The target is a peptidase inhibitor from Streptomyces.

Target sequence: MRFTRIAVVASTLALAGGGMVATAGSAQAAKSDCPKTYLCSWAVPSFVGTPGKVAGNNSNLRQYTKFANSRSMYNNGTSCSVRVWSGTYQTGSSVVFKIGYQLSETKNSVLKNGAGSNRWC

Starting minibinder: MSQEDYFRRARDDMERRRRRGLPTSDFTREDLEALAALPGGVSARAYQRLLALVDDDARRRAA

Predicted starting complex, target first:
């Protein structure tokens, strides 16, 4: 197995001079790609990269690869919580994301095998 | 769940999507690179198998 952890070195490089801003900006920039009123999900923990995103109630989030294979998730709703189920059509276990709630890692949650459906309020 | 298990599950999901005629995945090469860099790592075989599907889906989206 070859370890090409050059991307990991970026976090230490970011701390060398003005690194705190670069590291924080990267995490915030990824979350800033989540529009208000949306539920967003990333394939990578800690909101890295471009999120998948949904508005409204969805009975089958597993049709979206970044929800089926979620590693981090963010409720950027403005009005109410969103409940997210592991299964489609509101089956399986669920968790409620209050407004602004950020789940940086799904692997230790009921969403460890992805998200299947959501409903607001 | 280990990184190896996550990559296998994601691959199984993408293969299932293809069998069912579902839209192509929006996973990117950048996503896989970031995942492979996480603690625990992933075998080269698991990485390359998933990358092949991600690259193929990207080509299908461009066509």
């Amino acid at each position: 197995m070859r370890f090409t952890r050059i991307a990991v070195v970026a976090s230490t490089l970011a701390l060398a001079g003005g690194g705190m801003v670069a590291t924080a900006g990267s995490a915030q920039a990824a979350k800033s790609d989540c529009p208000k009123t949306y539920l967003c999900s990333w394939a990578v923990p800690s909101f890295v990269g471009t999120p998948g995103k949904v508005a409204g109630n969805n009975s089958n989030l597993r049709q979206y690869t970044k929800f089926a294979n979620s590693r981090s998730m963010y409720n950027n709703g403005t009005s109410c919580s969103v409940r997210v189920w592991s299964g489609t059509y509101q089956t399986g276990s669920s968790v409620v994301f209050k407004i602004g709630y950020q789940l940086s890692e799904t692997k230790n949650s009921v969403l460890k095998n992805g998200a299947g459906s959501n409903r607001w309020c | 769940m280990s990184q190896e298990d996550y990559f296998r599950r994601a691959r199984d999901d993408m293969e299932r999507r293809r069998r069912r005629g579902l839209p192509t995945s929006d996973f990117t090469r950048e996503d896989l690179e970031a995942l492979a860099a996480l603690p625990g790592g992933v075998s080269a075989r698991a990485y390359q198998r998933l990358l092949a599907l991600v690259d193929d889906d990207a080509r299908r989206r461009a066509a």

All structures and outcomes here are computed rather than measured, and come from scoring the interface of predicted complexes.

## Step 1: positions 31 and 35

Changing D to N at position 31 and L to Y at position 35 is predicted to impair binding severely. In the starting design's second helix, D31 forms a salt bridge with target K66 and L35 rests against target V44. The variant cannot be placed reliably on the target. Removing the charge or adding a bulky ring could each be responsible.

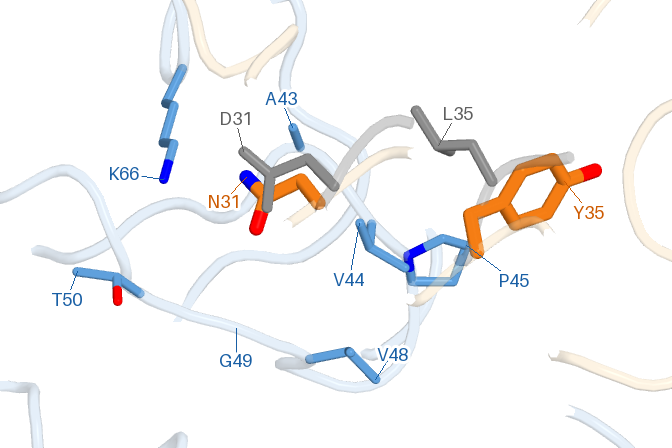
D to N at position 31 and L to Y at position 35, overlaid on the earlier pose, with old side chains gray, new ones orange and target residues, including V44 and K66, blue. Each close-up shows one of several predicted models, with close polar atoms joined by dashes; a bond that most other predictions lack is treated as absent in the text.

## Step 2: positions 25 and 26

With S to G at position 25 and D to N at position 26, the binder scores far below the starting design. In this loop, G25 only grazes target T65, where S25 packs. N26 stays against target K66 and adds a backbone hydrogen bond, but binder R17 loses its bond to target T65 and binder F27 leaves K66. Glycine's flexibility may unsettle the loop.

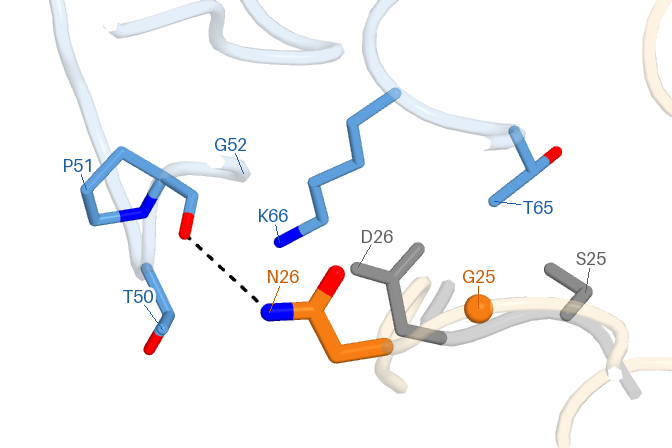
S to G at position 25 and D to N at position 26, near target T65 and K66.

## Step 3: positions 6 and 17

A variant with Y to M at position 6 and R to I at position 17 is predicted to bind far more weakly. Both original residues, in the first helix, hydrogen-bond to the target backbone: Y6 at A43 and N69, and R17 at R62 and Q63. Neither new side chain can donate such bonds, which may explain why no dependable pose emerges.

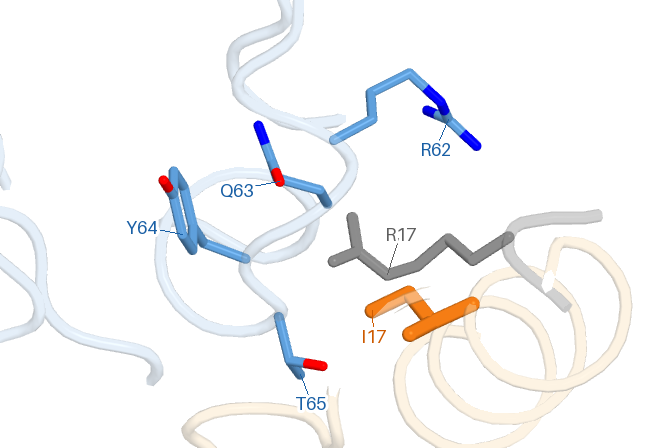
R to I at position 17, beside target R62 through T65.

## Step 4: positions 13 and 37

Mutating D to M at position 13 and A to E at position 37 is predicted to impair binding greatly. Binder D13 hydrogen-bonds to target N69, while binder A37 has no lasting contact. The new placement is uncertain, but losing a polar partner for N69 is a plausible cost.

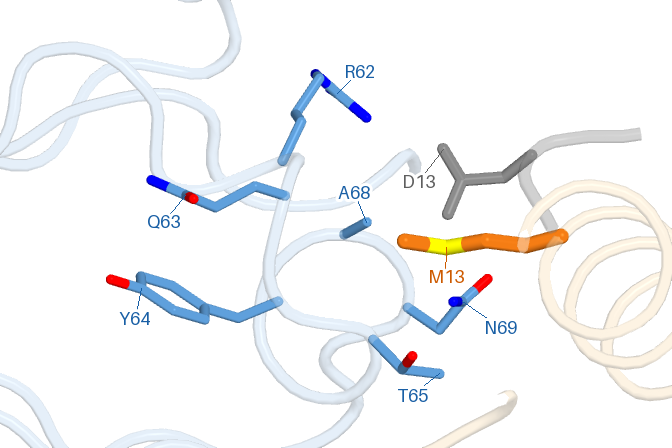
D to M at position 13, near target T65, A68 and N69.

## Step 5: positions 3 and 17

The pair Q to A at position 3 and R to V at position 17 scores far below the starting design. It removes the groups that hydrogen-bond to target R71 and to target R62, Q63 and T65, respectively. Short nonpolar side chains probably cannot compensate, though there is no trustworthy pose to inspect.

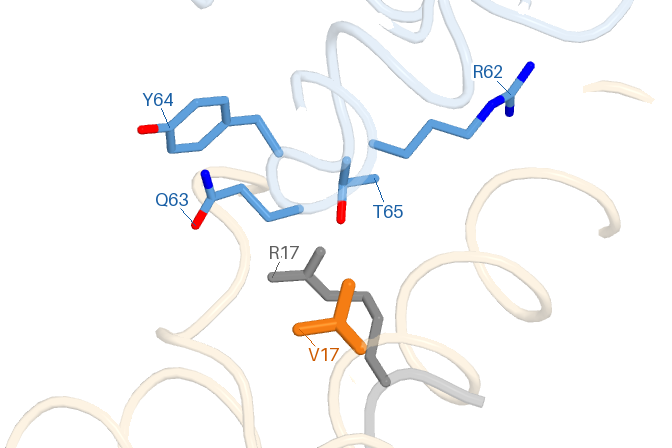
R to V at position 17, with target R62 through T65.

## Step 6: positions 17 and 37

After R to Q at position 17 and A to L at position 37, the binder is predicted to bind much more weakly. Of the hydrogen bonds made by R17, Q17 retains only the one to the target's R62 backbone, and binder L37 finds no stable partner. New bonds from binder R9, S25 and D26 apparently do not offset the loss.

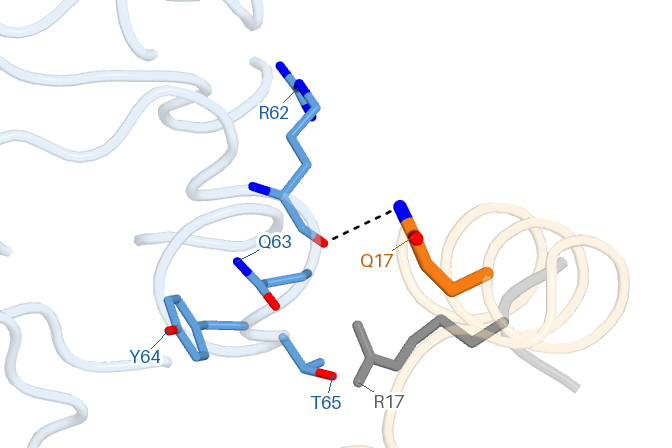
R to Q at position 17, beside target R62 through T65.

## Step 7: positions 10, 27 and 41

Together, A to R at position 10, F to M at position 27 and G to S at position 41 are predicted to impair binding sharply. Binder F27 nestles against target A43, T65, K66 and N69, whereas binder A10 just brushes N69 and binder G41 has no consistent contact. No convincing pose results, perhaps because the ring is lost or arginine crowds the interface.

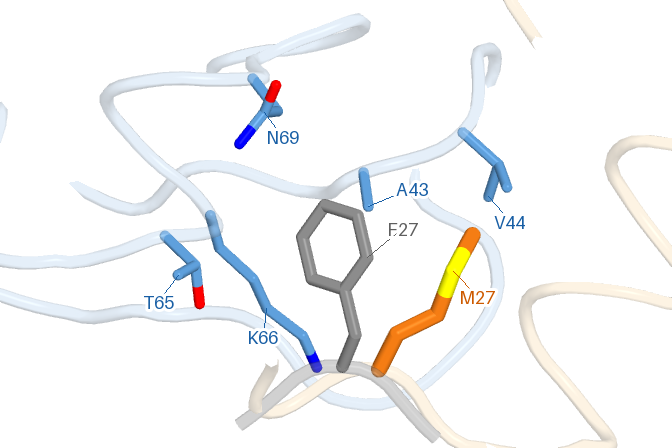
F to M at position 27, among target A43, T65, K66 and N69.

## Step 8: positions 13, 26 and 38

Combining D to S at position 13, D to N at position 26 and L to M at position 38 gives a design that scores far below the start. The original residues contact target N69, K66 and P45, respectively. With three contact sites altered and the new arrangement unresolved, no single cause can be identified.

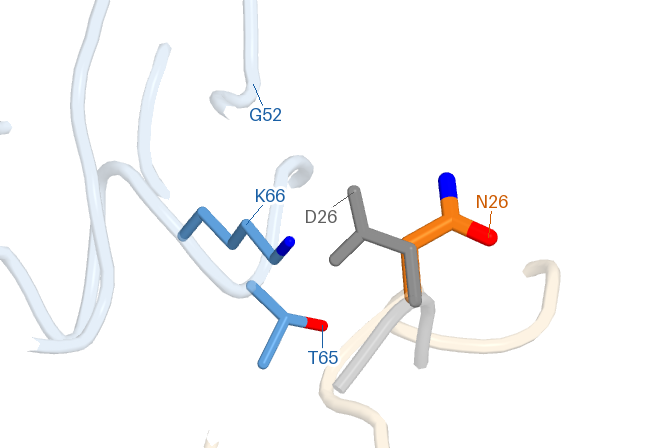
D to N at position 26, overlaid on the earlier pose near target T65 and K66.

## Step 9: positions 10, 17 and 20

The mutations A to V at position 10, R to H at position 17 and R to A at position 20 are predicted to impair binding. Binder V10 meets target N69 more fully than alanine does. Binder H17 packs against target Q63 and keeps that backbone bond, but lacks arginine's bonds to target R62 and T65. Position 20 has no regular contact either way. The lost bonds, including binder Q3's to target R71, may outweigh the added packing. The starting design remains the best design so far.

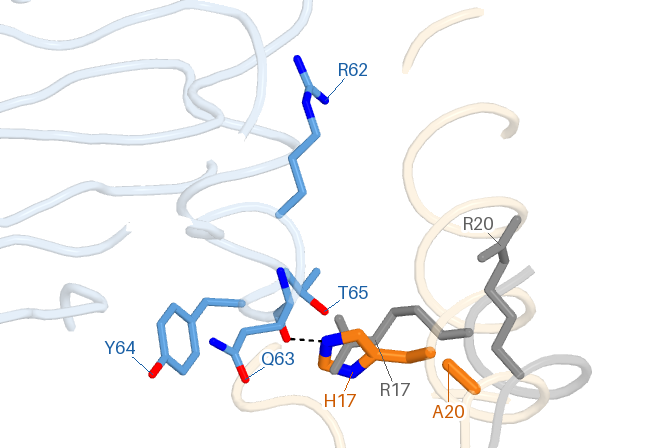
R to H at position 17 and R to A at position 20, with target R62 through T65.

## Step 10: positions 13 and 34

With D to L at position 13 and A to L at position 34, the design is predicted to bind far more weakly. Leucine cannot reproduce binder D13's hydrogen bond to target N69, and it adds bulk where binder A34 meets target V44. The variant's pose is too uncertain to show which change matters.

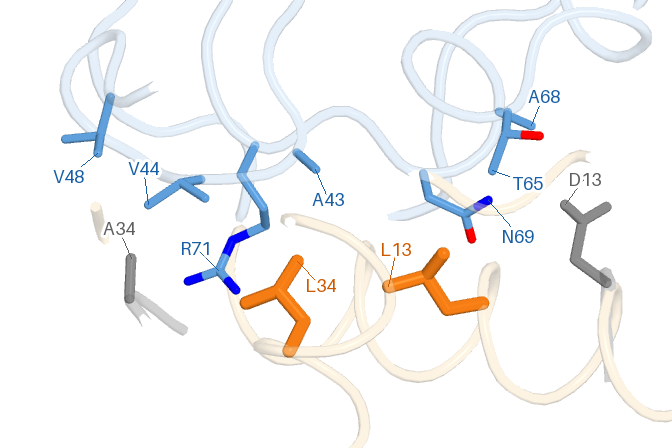
D to L at position 13 and A to L at position 34, overlaid on the earlier pose near target V44 and N69.

## Step 11: positions 13 and 49

Changing D to T at position 13 and R to E at position 49 is predicted to improve binding. T13 trades the hydrogen bond to target N69 for packing against target T65 and A68, suggesting that threonine's compact, branched shape fits here. Binder R9 and S25 gain contacts, while binder Q3 and Y6 lose hydrogen bonds. Position 49, in the third helix, has no persistent contact, although its charge reversal could contribute. Both mutations are carried forward.

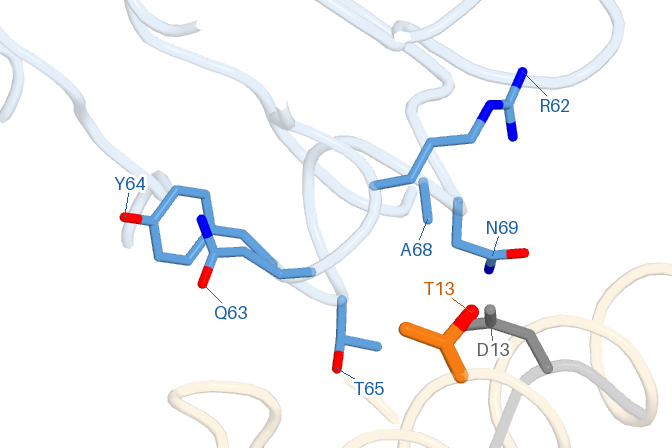
D to T at position 13, near target T65, A68 and N69.

## Step 12: positions 8, 10 and 17

Adding R to A at position 8, A to L at position 10 and R to H at position 17 yields a design predicted to bind more tightly. Position 8 makes no lasting contact, but L10 packs against target N69, which alanine hardly reaches. Binder R17, by now engaging only target Q63, gives way to a histidine that bonds to the target's R62 backbone and lies against its Q63 and Y64. Binder T13 gains a hydrogen bond to N69 and binder L22 meets Q63, though binder R9 and F27 lose some packing.

All three mutations are kept. Histidine also appears in step 9, so its value may depend on neighbours such as binder L10 and T13.

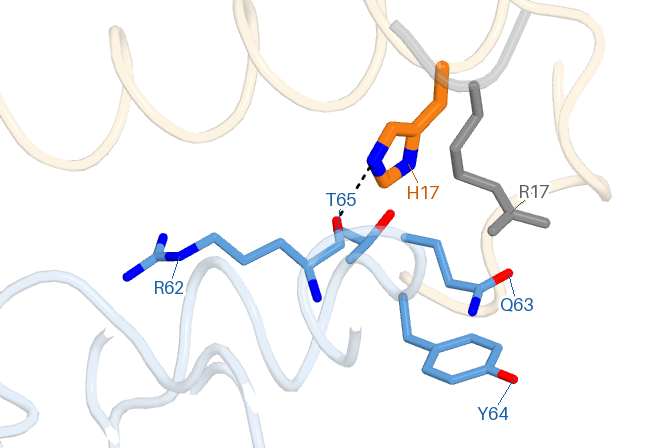
R to H at position 17, beside target R62, Q63 and Y64.

## Step 13: positions 24 and 44

The pair T to P at position 24 and A to R at position 44 scores above the best design so far and is retained. Neither position touches the target consistently before or after, so contacts do not explain the gain. Proline might stiffen the binder loop leading into S25, D26 and F27.

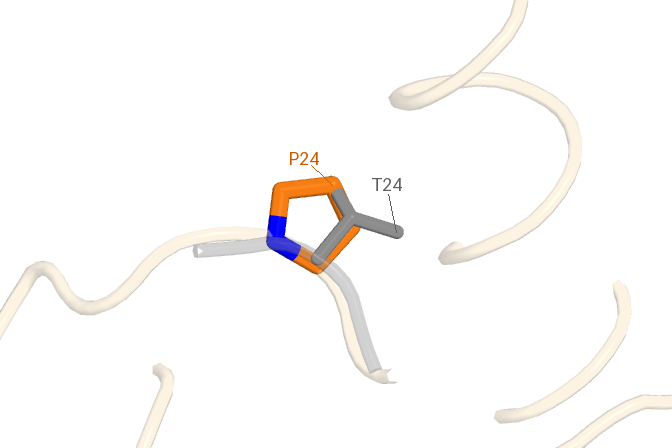
T to P at position 24, with no target residue close enough to draw.

## Step 14: positions 26, 27 and 35

Mutating D to Y at position 26, F to Q at position 27 and L to D at position 35 is predicted to impair binding severely. Beforehand, binder D26 engages target K66, binder F27 rests on target A43, and binder L35 skims the target surface. The variant has no reliable placement, possibly because it loses both an acid beside lysine and two hydrophobic side chains.

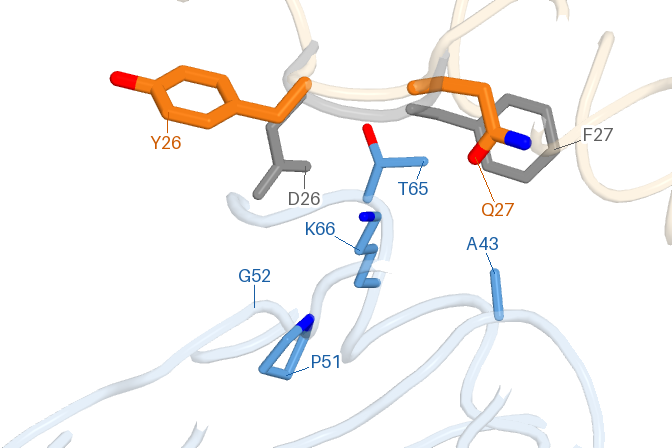
D to Y at position 26 and F to Q at position 27, overlaid on the earlier pose near target A43 and K66.

## Step 15: positions 13, 17 and 27

A design carrying T to G at position 13, H to Q at position 17 and F to R at position 27 is predicted to bind much more weakly. The replaced side chains cover target T65 and N69, R62 through Y64, and A43, respectively. Their successors' contacts cannot be established, and glycine may also destabilize the first helix.

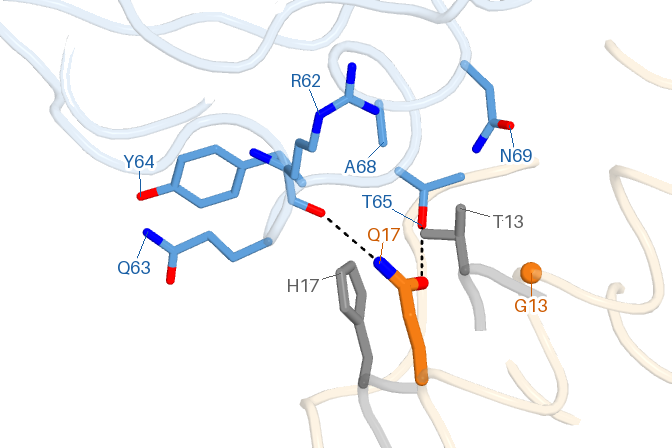
T to G at position 13 and H to Q at position 17, near target Q63, T65 and N69.

## Step 16: positions 13, 14 and 38

With T to L at position 13, M to S at position 14 and L to F at position 38, the variant scores far below the best design so far. Binder T13 bonds to target N69, binder M14 grazes target T65, and binder L38 leans on target P45. No clear pose emerges. As in step 10, leucine may fit poorly at position 13, but neither step isolates it.

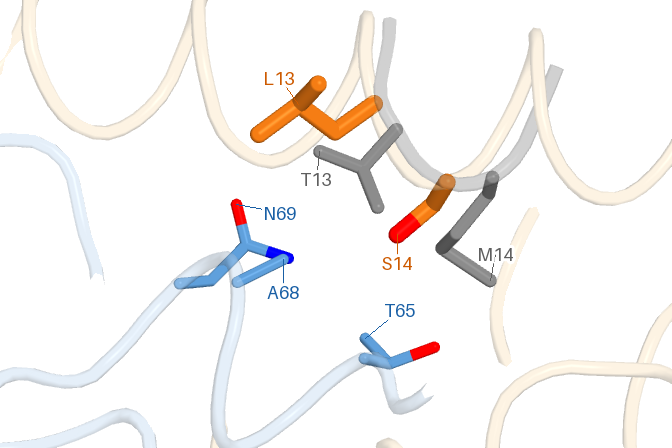
T to L at position 13 and M to S at position 14, beside target T65, A68 and N69.

## Step 17: positions 1, 6 and 10

Together, M to N at position 1, Y to F at position 6 and L to P at position 10 are predicted to impair binding greatly. Binder M1 only brushes target K112 and N113, while binder Y6 and L10 pack against target R71 and N69, respectively. The new complex is poorly defined. Proline is a likely suspect, since it interrupts a helix's backbone hydrogen bonds.

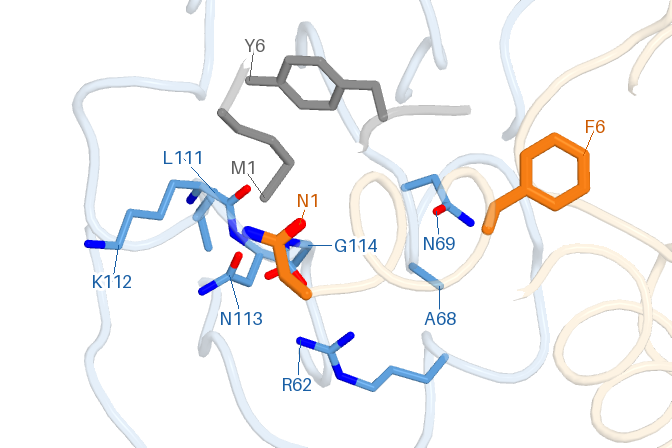
M to N at position 1 and Y to F at position 6, overlaid on the earlier pose near target N69, K112 and N113.

## Step 18: positions 9 and 34

The combination of R to K at position 9 and A to M at position 34 scores about level with the best design so far. K9 preserves arginine's bonds to the target backbone at A68 and N113 and adds one to target N69, but still puts positive charge near target R62. Binder M34 reaches target V48 as well as V44. The extra contacts bring no evident advantage, and neither mutation is kept.

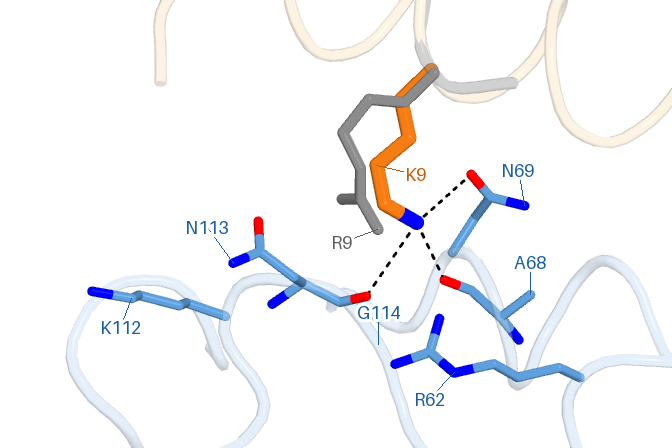
R to K at position 9, near target R62, A68, N69 and N113.

## The resulting design

The overall best comes from step 13 and is predicted to bind far more tightly than the start, with a confidently modelled interface. Its new residues are A8, L10, T13, H17, P24, R44 and E49.

Final sequence: MSQEDYFARLRDTMERHRRRGLPPSDFTREDLEALAALPGGVSRRAYQELLALVDDDARRRAA

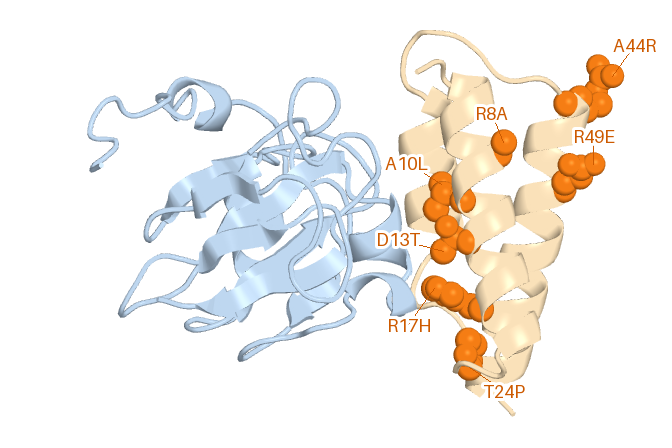
The whole final complex, with the target pale blue, the binder pale orange and side chains that differ from the start as orange spheres.

## What this target wants from a binder

The predictions favor a helix that combines packing with hydrogen bonds along target R62 to R71. On the binder, that means an aromatic Y6 against target R71, a long donor at position 9 for the target's A68 and N113 backbone, and a hydrophobic L10 against target N69. Position 13 appears to suit threonine, which both packs and bonds. In that setting, binder H17 offers a hydrogen bond to the target's R62 backbone and a ring for its Q63 and Y64.

Beyond this helix, the favored binder keeps a small polar S25 by target T65, acidic D26 and D31 by target K66, and nonpolar F27, A34 and L38 over target A43, V44 and P45.

The predictions disfavor designs with aliphatic residues or glutamine at position 17, larger nonpolar residues, serine or glycine at position 13, or proline within the first helix. The same holds for those lacking the binder's F27 ring or either acid beside target K66. Every step changes several residues, so these individual preferences remain inferences.